The starting design was a 119-residue nanobody set against a lysozyme inhibitor LprI-like N-terminal domain-containing protein from Pseudomonadota, where it spanned a helical surface and an adjoining loop. The structures and effects on binding described here came from prediction, so they are presumably sensible estimates, but none was measured.

Target sequence: MSPRFLLALTPLLFTTMAHAVDCANANDQGTMNQCAAEQYKAADKELNTLYQQITKRLKDNPDAKKLLVSAQRNWVAFRDAECEFSTSTVSGGSVYPLIYSLCNTNLTKARVETFKRYLTCEEGDMSCPVPEA

Starting nanobody: QVQLVESGGGLVQAGGSLRLSCAASGSIASAIRVGWYRQAPGKQRELVAAIFLFGVLLYADSVKGRFTISRDNAKNTVYLQMNSLKPGDTAVYYCNLRLYARGEFQNYWGQGTQVTVSS

Residues are numbered sequentially along each chain, without an antibody numbering scheme. The binder's CDR2 residues F52, L53, F54 and V56 covered a largely nonpolar helical patch around target I99 and L102. In CDR3, Y100 lay against target V95, and F105 against target Q29, M32 and L98. The target's C23–D28 loop was held by hydrogen bonds: binder R33 and Y37 reached the backbone of A24, R98 reached the backbone of A26, and both R98 and N107 bonded to N27. Each candidate was made from the best design up to that point, its parent, and compared with it.

The first candidate, R33L/F52L/F54V, came out far behind in the prediction and could not be placed reliably on the target. The mutations removed the arginine that had bonded to target A24 and shrank the rings covering target Q39, I99, L102, C103 and N106. Smaller aliphatic groups probably covered too little surface, although the loss could not be assigned to any one change.

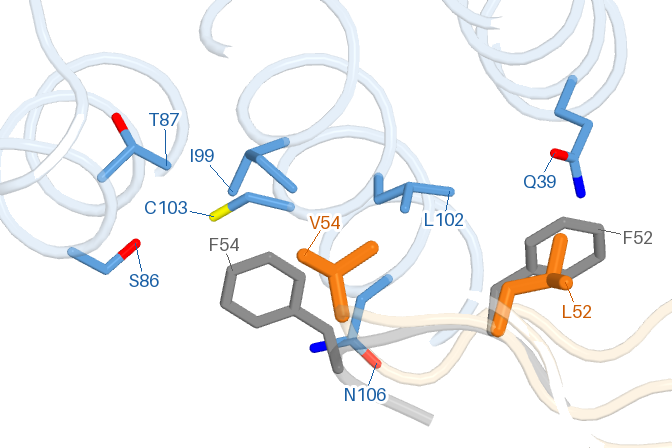
Binder F54V and F52L near target Q39, I99, L102 and N106, with the variant laid onto the parent's pose, old side chains in gray, new ones in orange and target residues in blue. Only one of the repeated predictions is pictured each time, with dashes for its possible hydrogen bonds; only those that persist from model to model count as bonds in the text.

F54Y/L58M/R98K was superior by the score and became the parent. Binder Y54 retained the phenylalanine's contacts and added a hydrogen bond to target S86, as a hydroxyl on the ring's tip would allow. M58 rested against target Q39, which leucine had only grazed, while K98 preserved the arginine's interactions with target A26, N27 and M32. The new bond was a plausible source of the gain, but the mutations were not separated.

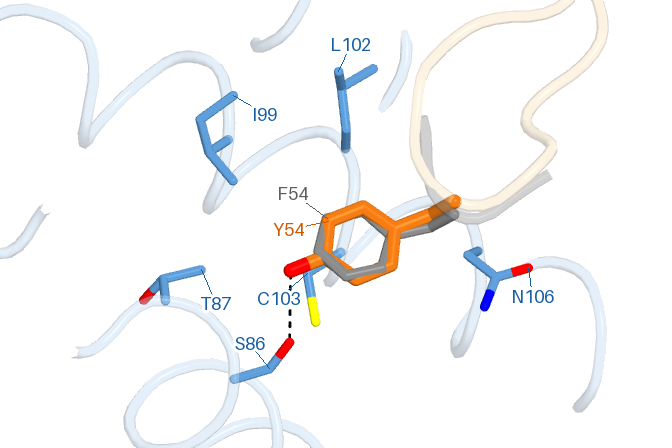
Binder F54Y with target S86, I99, L102, C103 and N106.

With R33L/Y100S/F105Y, predicted affinity was much lower. Binder S100 hardly reached target V95, and Y105 kept Q29 but lost the target's D28, M32 and L98. L33 found target M32, and the framework contacts rearranged, with Y37 bonding to the backbone of target A26 instead of A24. Reduced nonpolar coverage by CDR3 was a likely cost.

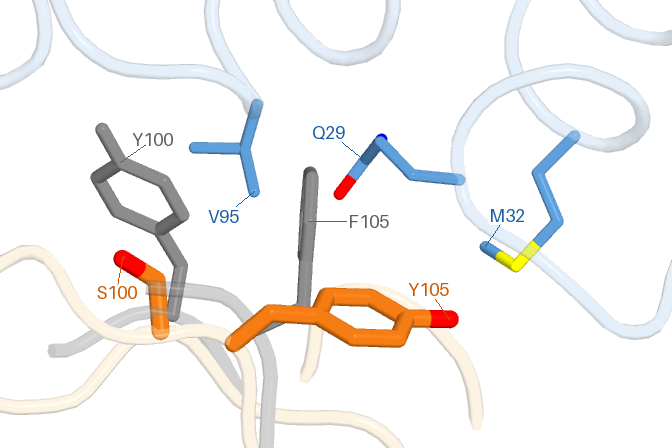
Binder F105Y and Y100S beside target Q29, M32 and V95, with the parent laid onto the new pose.

Y100A/F105L was also far inferior by the score, and its position on the target was uncertain. In the parent, these CDR3 rings had covered target V95 and the surface formed by D28, Q29, M32 and L98. Replacing both with smaller groups presumably left too little to seat the loop.

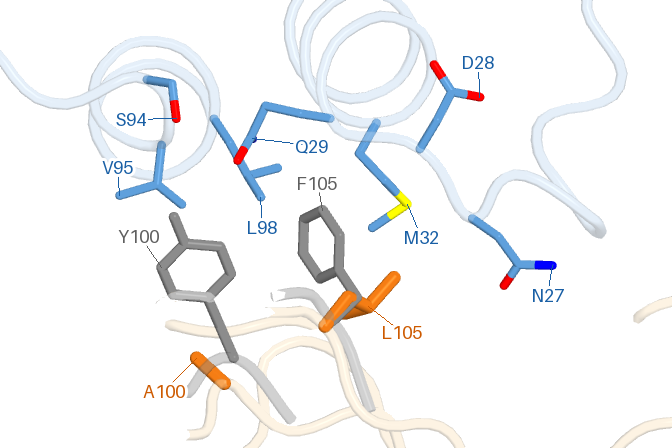
Binder F105L and Y100A near target Q29, M32, V95 and L98, with the variant laid onto the parent's pose.

The single mutation F52W came out ahead in the prediction and was carried forward. Tryptophan kept the contacts with target Q39 and L102 and extended to M32 and L98, while binder R33 gained a hydrogen bond to the backbone of target C23. The broader indole ring appeared to fill the space among these mostly hydrophobic side chains better than phenylalanine had.

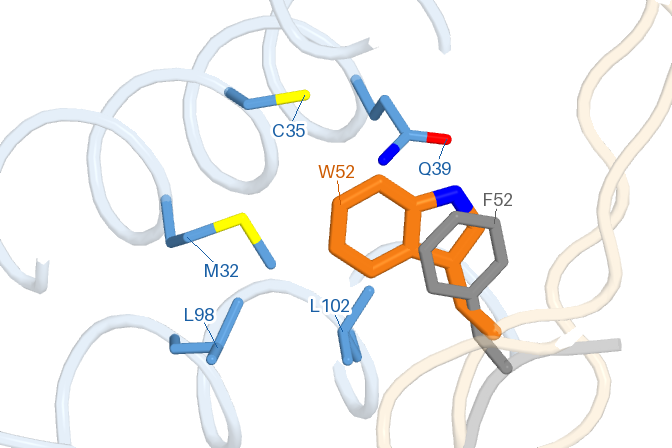
Binder F52W among target M32, C35, Q39, L98 and L102.

Predicted affinity fell sharply with W52L/Y100S/F105L. All three replacements made only glancing contact where the rings had lain against target Q29, M32, V95 and L102, and the hydrogen bond that Y100 made to target Q29 in this parent was gone. The nanobody shifted, and the bond from binder Y54 to target S86 was lost too, suggesting that the rings together helped fix its orientation.

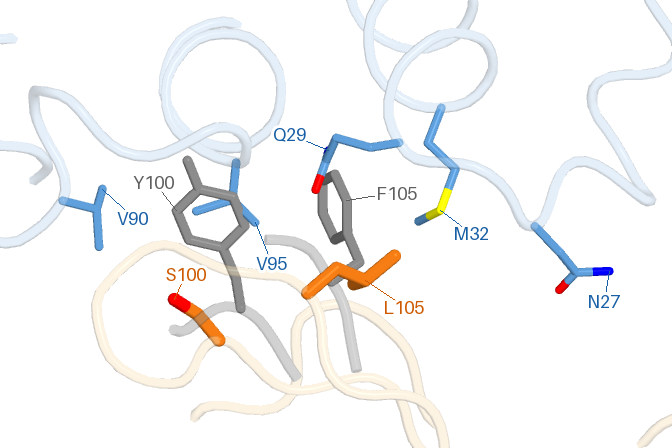
Binder F105L and Y100S near target N27, Q29, M32 and V95, with the parent laid onto the new pose.

R33W/F105Q was inferior by the score. Binder W33 traded a hydrogen bond to the backbone of target C23 for contact with M32. Q105 bonded to the backbone of target N27 but gave up the phenylalanine's packing, and binder Y54 lost its bond to target S86. The new interactions apparently did not repay those surrendered.

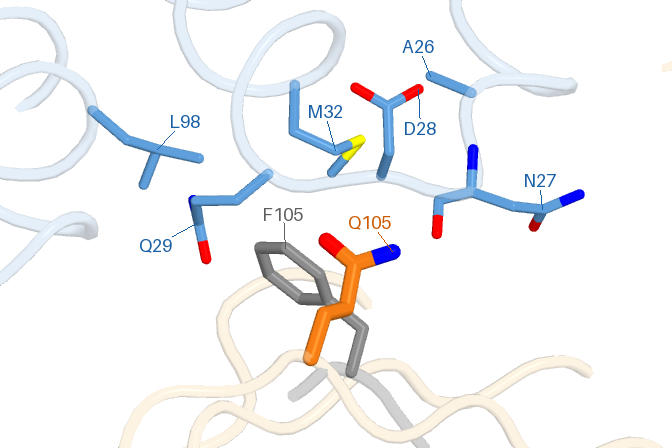
Binder F105Q with target N27, D28, Q29, M32 and L98.

On its own, K98Y lowered predicted affinity. Tyrosine still lay against target M32, but the hydrogen bonds to the target's A26 backbone and N27 disappeared, and binder Y37 lost its hold on target A24. Lysine and arginine had both made the A26 and N27 bonds, which suggested that this position suited a flexible, positively charged donor better than a rigid ring.

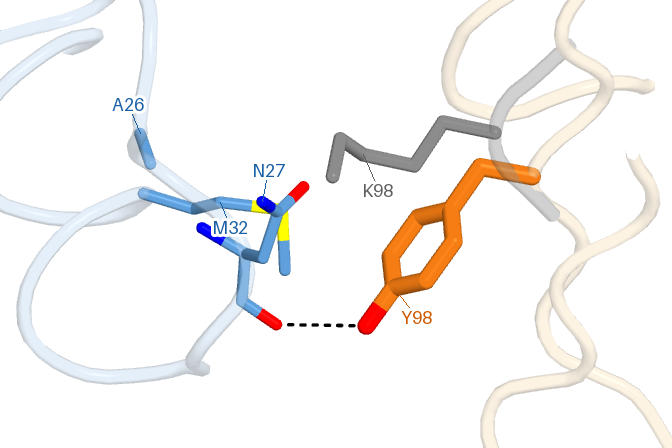
Binder K98Y beside target A26, N27 and M32.

V34N/G55R came out ahead in the prediction, and both mutations were retained in the new parent. Neither position, one in CDR1 and the other in CDR2, touched the target consistently before or after the change. The contacts therefore did not explain the gain, though an indirect effect on loop shape was possible.

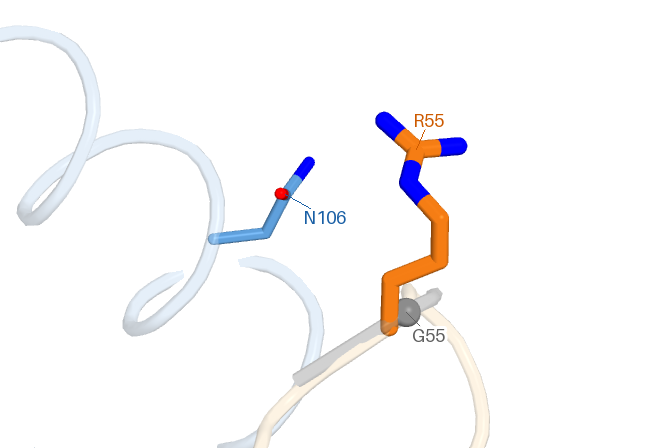
Binder G55R shown with target N106.

For Y54H/F105L, predicted affinity was far lower. The smaller histidine stayed against target L102 and N106 but lost C103 and the hydrogen bond to S86. Binder L105 kept target N27 and D28 while losing Q29 and M32, and binder Y100 no longer bonded to target Q29. Both the CDR2 and CDR3 sides of the interface had thus been thinned.

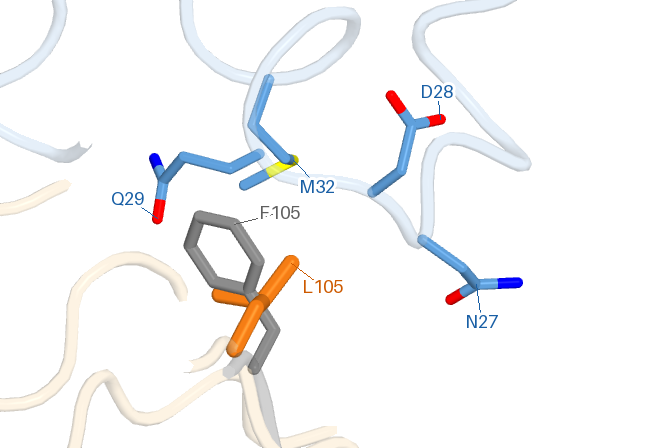
Binder F105L near target N27, D28, Q29 and M32.

F105L alone was inferior by the score, though less severely. Leucine touched target N27, D28 and M32 but not Q29, and the hydrogen bond from binder Y100 to that glutamine gave way to simple packing. Hydrophobicity alone seemed insufficient here, where a flat ring had covered more surface. The larger loss in the preceding candidate implied that Y54H had carried a cost of its own.

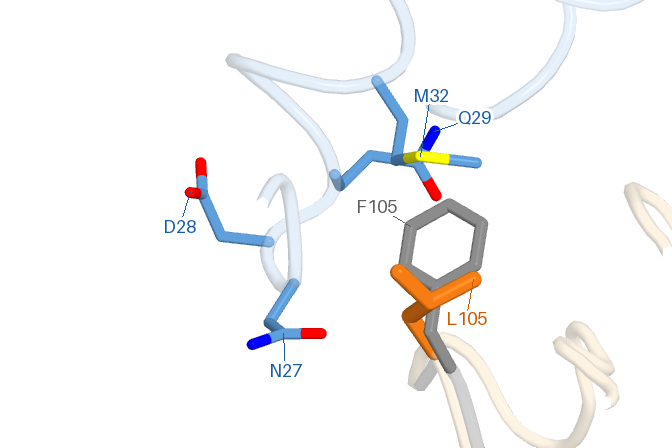
Binder F105L, as a single mutation, with target N27, D28, Q29 and M32.

R33M/W52A/F105R finished far behind in the prediction. Methionine could not reproduce the arginine's hydrogen bonds to the backbone of target C23 and A24, and touched M32 instead. Binder A52 retained only target L102, and R105 only target M32. The pose moved and binder K98 lost its bond to target A26, consistent with several supports having been removed at once.

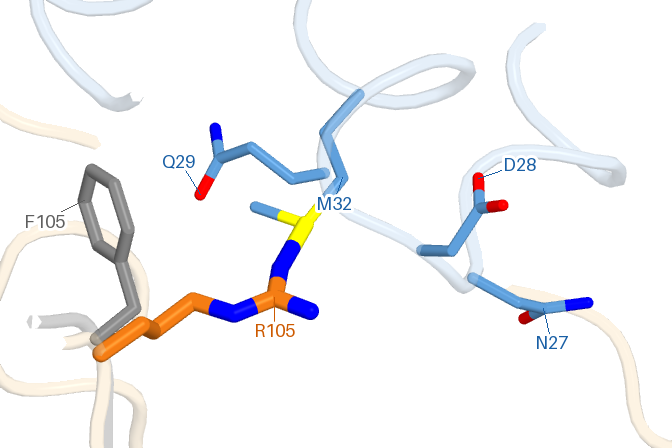
Binder F105R near target N27, D28, Q29 and M32, with the parent laid onto the new pose.

M58S left predicted affinity about unchanged, and the parent was kept. In this parent the methionine only brushed target C23 and Q39, and serine likewise brushed Q39. Binder W52 exchanged its contact with target C35 for one with Q39. Position 58 appeared to be peripheral, contributing little in this background.

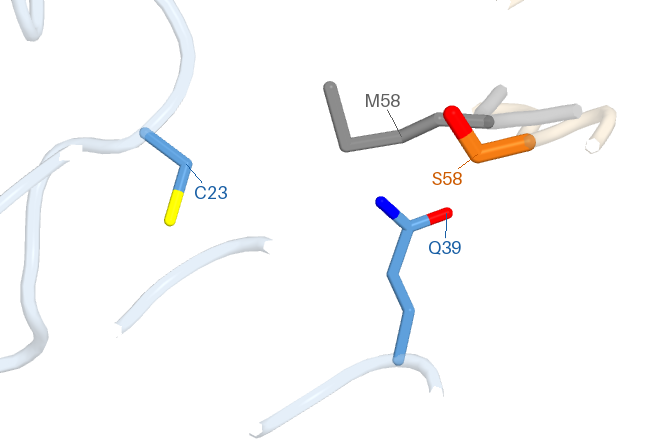
Binder M58S beside target C23 and Q39.

Y54R/Y100E was far inferior by the score and yielded no dependable model of the complex. The tyrosines had combined hydrogen bonds to target S86 and Q29 with packing against L102 and V95, respectively. Charged side chains are costly to bury against such nonpolar residues, which may have accounted for the result.

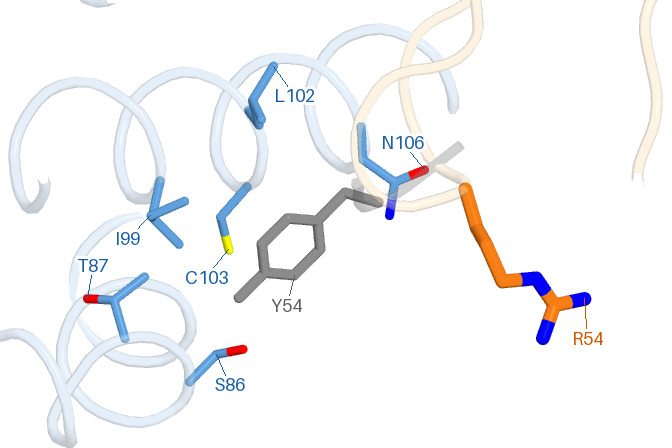
Binder Y54R near target S86, I99, L102 and N106, with the variant laid onto the parent's pose.

L53I/Y54W/R55T came out behind in the prediction. Binder I53 added contact with target L102 and W54 with target I99, while T55, like the arginine, made no stable contact. The hydrogen bond to target S86 was lost, however. Extra packing may not have compensated for it, although replacing R55 could also have mattered.

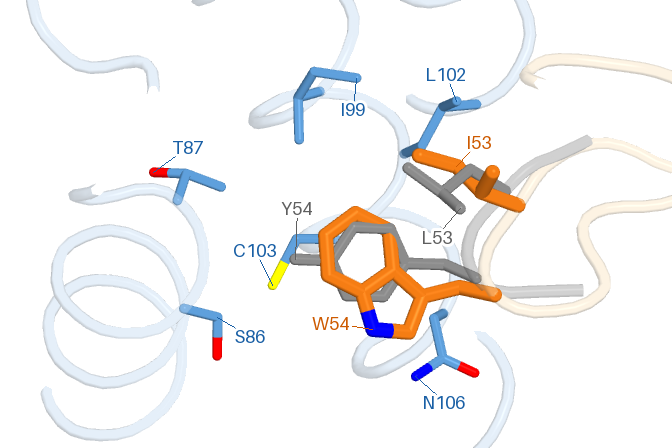
Binder Y54W and L53I with target S86, I99, L102, C103 and N106.

Predicted affinity was much lower for Y54W/V56L/Y100L. Binder L56 reached further along the target helix, to N106 and K109, and L100 still touched target V95. Yet the hydrogen bonds from both tyrosines, to target S86 and Q29, were gone. A wider nonpolar contact again seemed a poor exchange for polar interactions, though crowding by L56 could not be excluded.

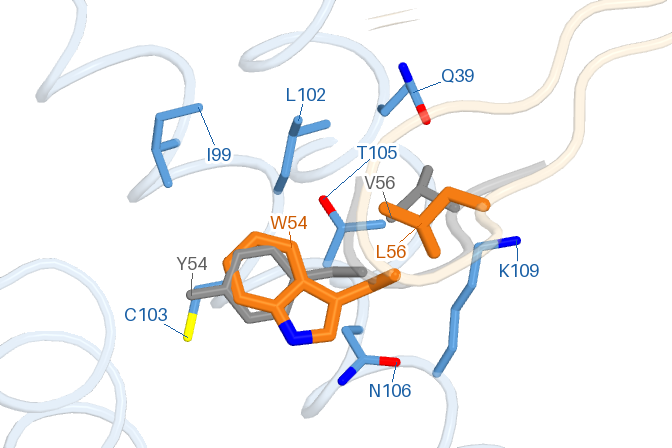
Binder Y54W and V56L along target I99, L102, C103, T105, N106 and K109.

Y54F/Y100Q/F105W was inferior by the score. Binder F54 packed much as tyrosine had but could not bond to target S86, and Q100 lost target V95 and only skimmed Q29. W105 bonded to target Q29 and spread over M32, V95 and L98, while binder R33 moved its bonds to target A26 and N27. The larger ring may have partly covered for the tyrosines, but it was not tested alone.

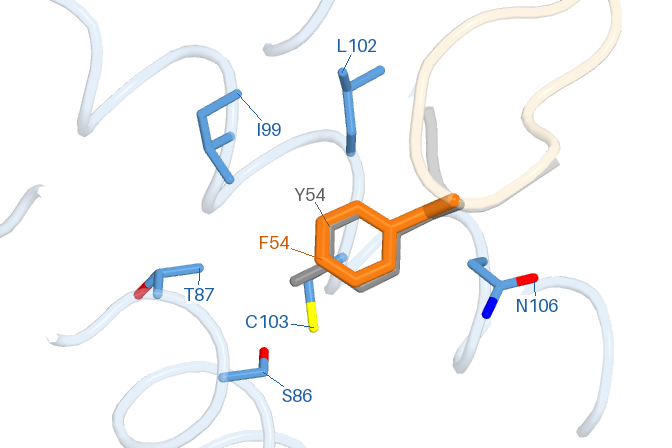
Binder Y54F with target S86, I99, L102, C103 and N106.

The best design overall was therefore the parent produced by V34N/G55R, carrying V34N/F52W/F54Y/G55R/L58M/R98K relative to the start. It came out far ahead of the starting nanobody in the prediction, and its interface was modelled with confidence.

Final nanobody: QVQLVESGGGLVQAGGSLRLSCAASGSIASAIRNGWYRQAPGKQRELVAAIWLYRVLMYADSVKGRFTISRDNAKNTVYLQMNSLKPGDTAVYYCNLKLYARGEFQNYWGQGTQVTVSS

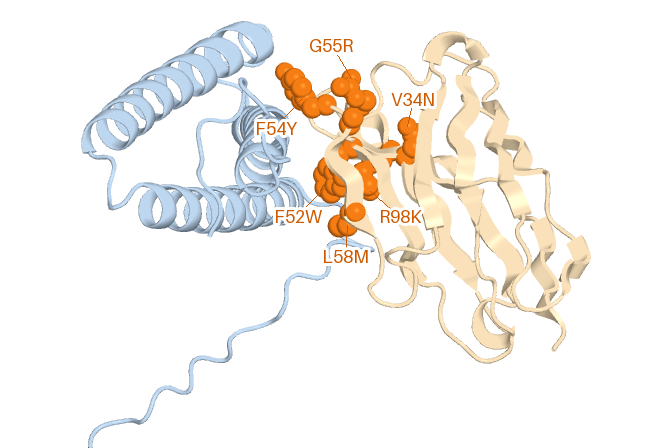
The whole final complex, with the target in pale blue, the binder in pale orange and the side chains that differ from the start as orange spheres.

Taken together, the predictions favored aromatic side chains over the target's helices and hydrogen-bond donors along its loop. At binder position 52, tryptophan was preferred to phenylalanine against target M32 and L102. Phenylalanine at 105, over target N27 to Q29 and M32, was preferred to leucine. Tyrosines at 54 and 100 paired packing on target L102 and V95 with bonds to S86 and Q29, although the evidence for both came from combined mutations. Binder L53 and V56 completed the helical contact. Along the target loop, the favored arrangement had a long basic donor at binder position 98, supported by R33, Y37 and N107. Position 58 tolerated serine, and N34 and R55 were favored as a pair for reasons the contacts did not reveal. The changes to avoid, by these predictions, were shrinking several rings together, placing charges at 54 and 100, and trading hydrogen bonds for hydrophobic bulk.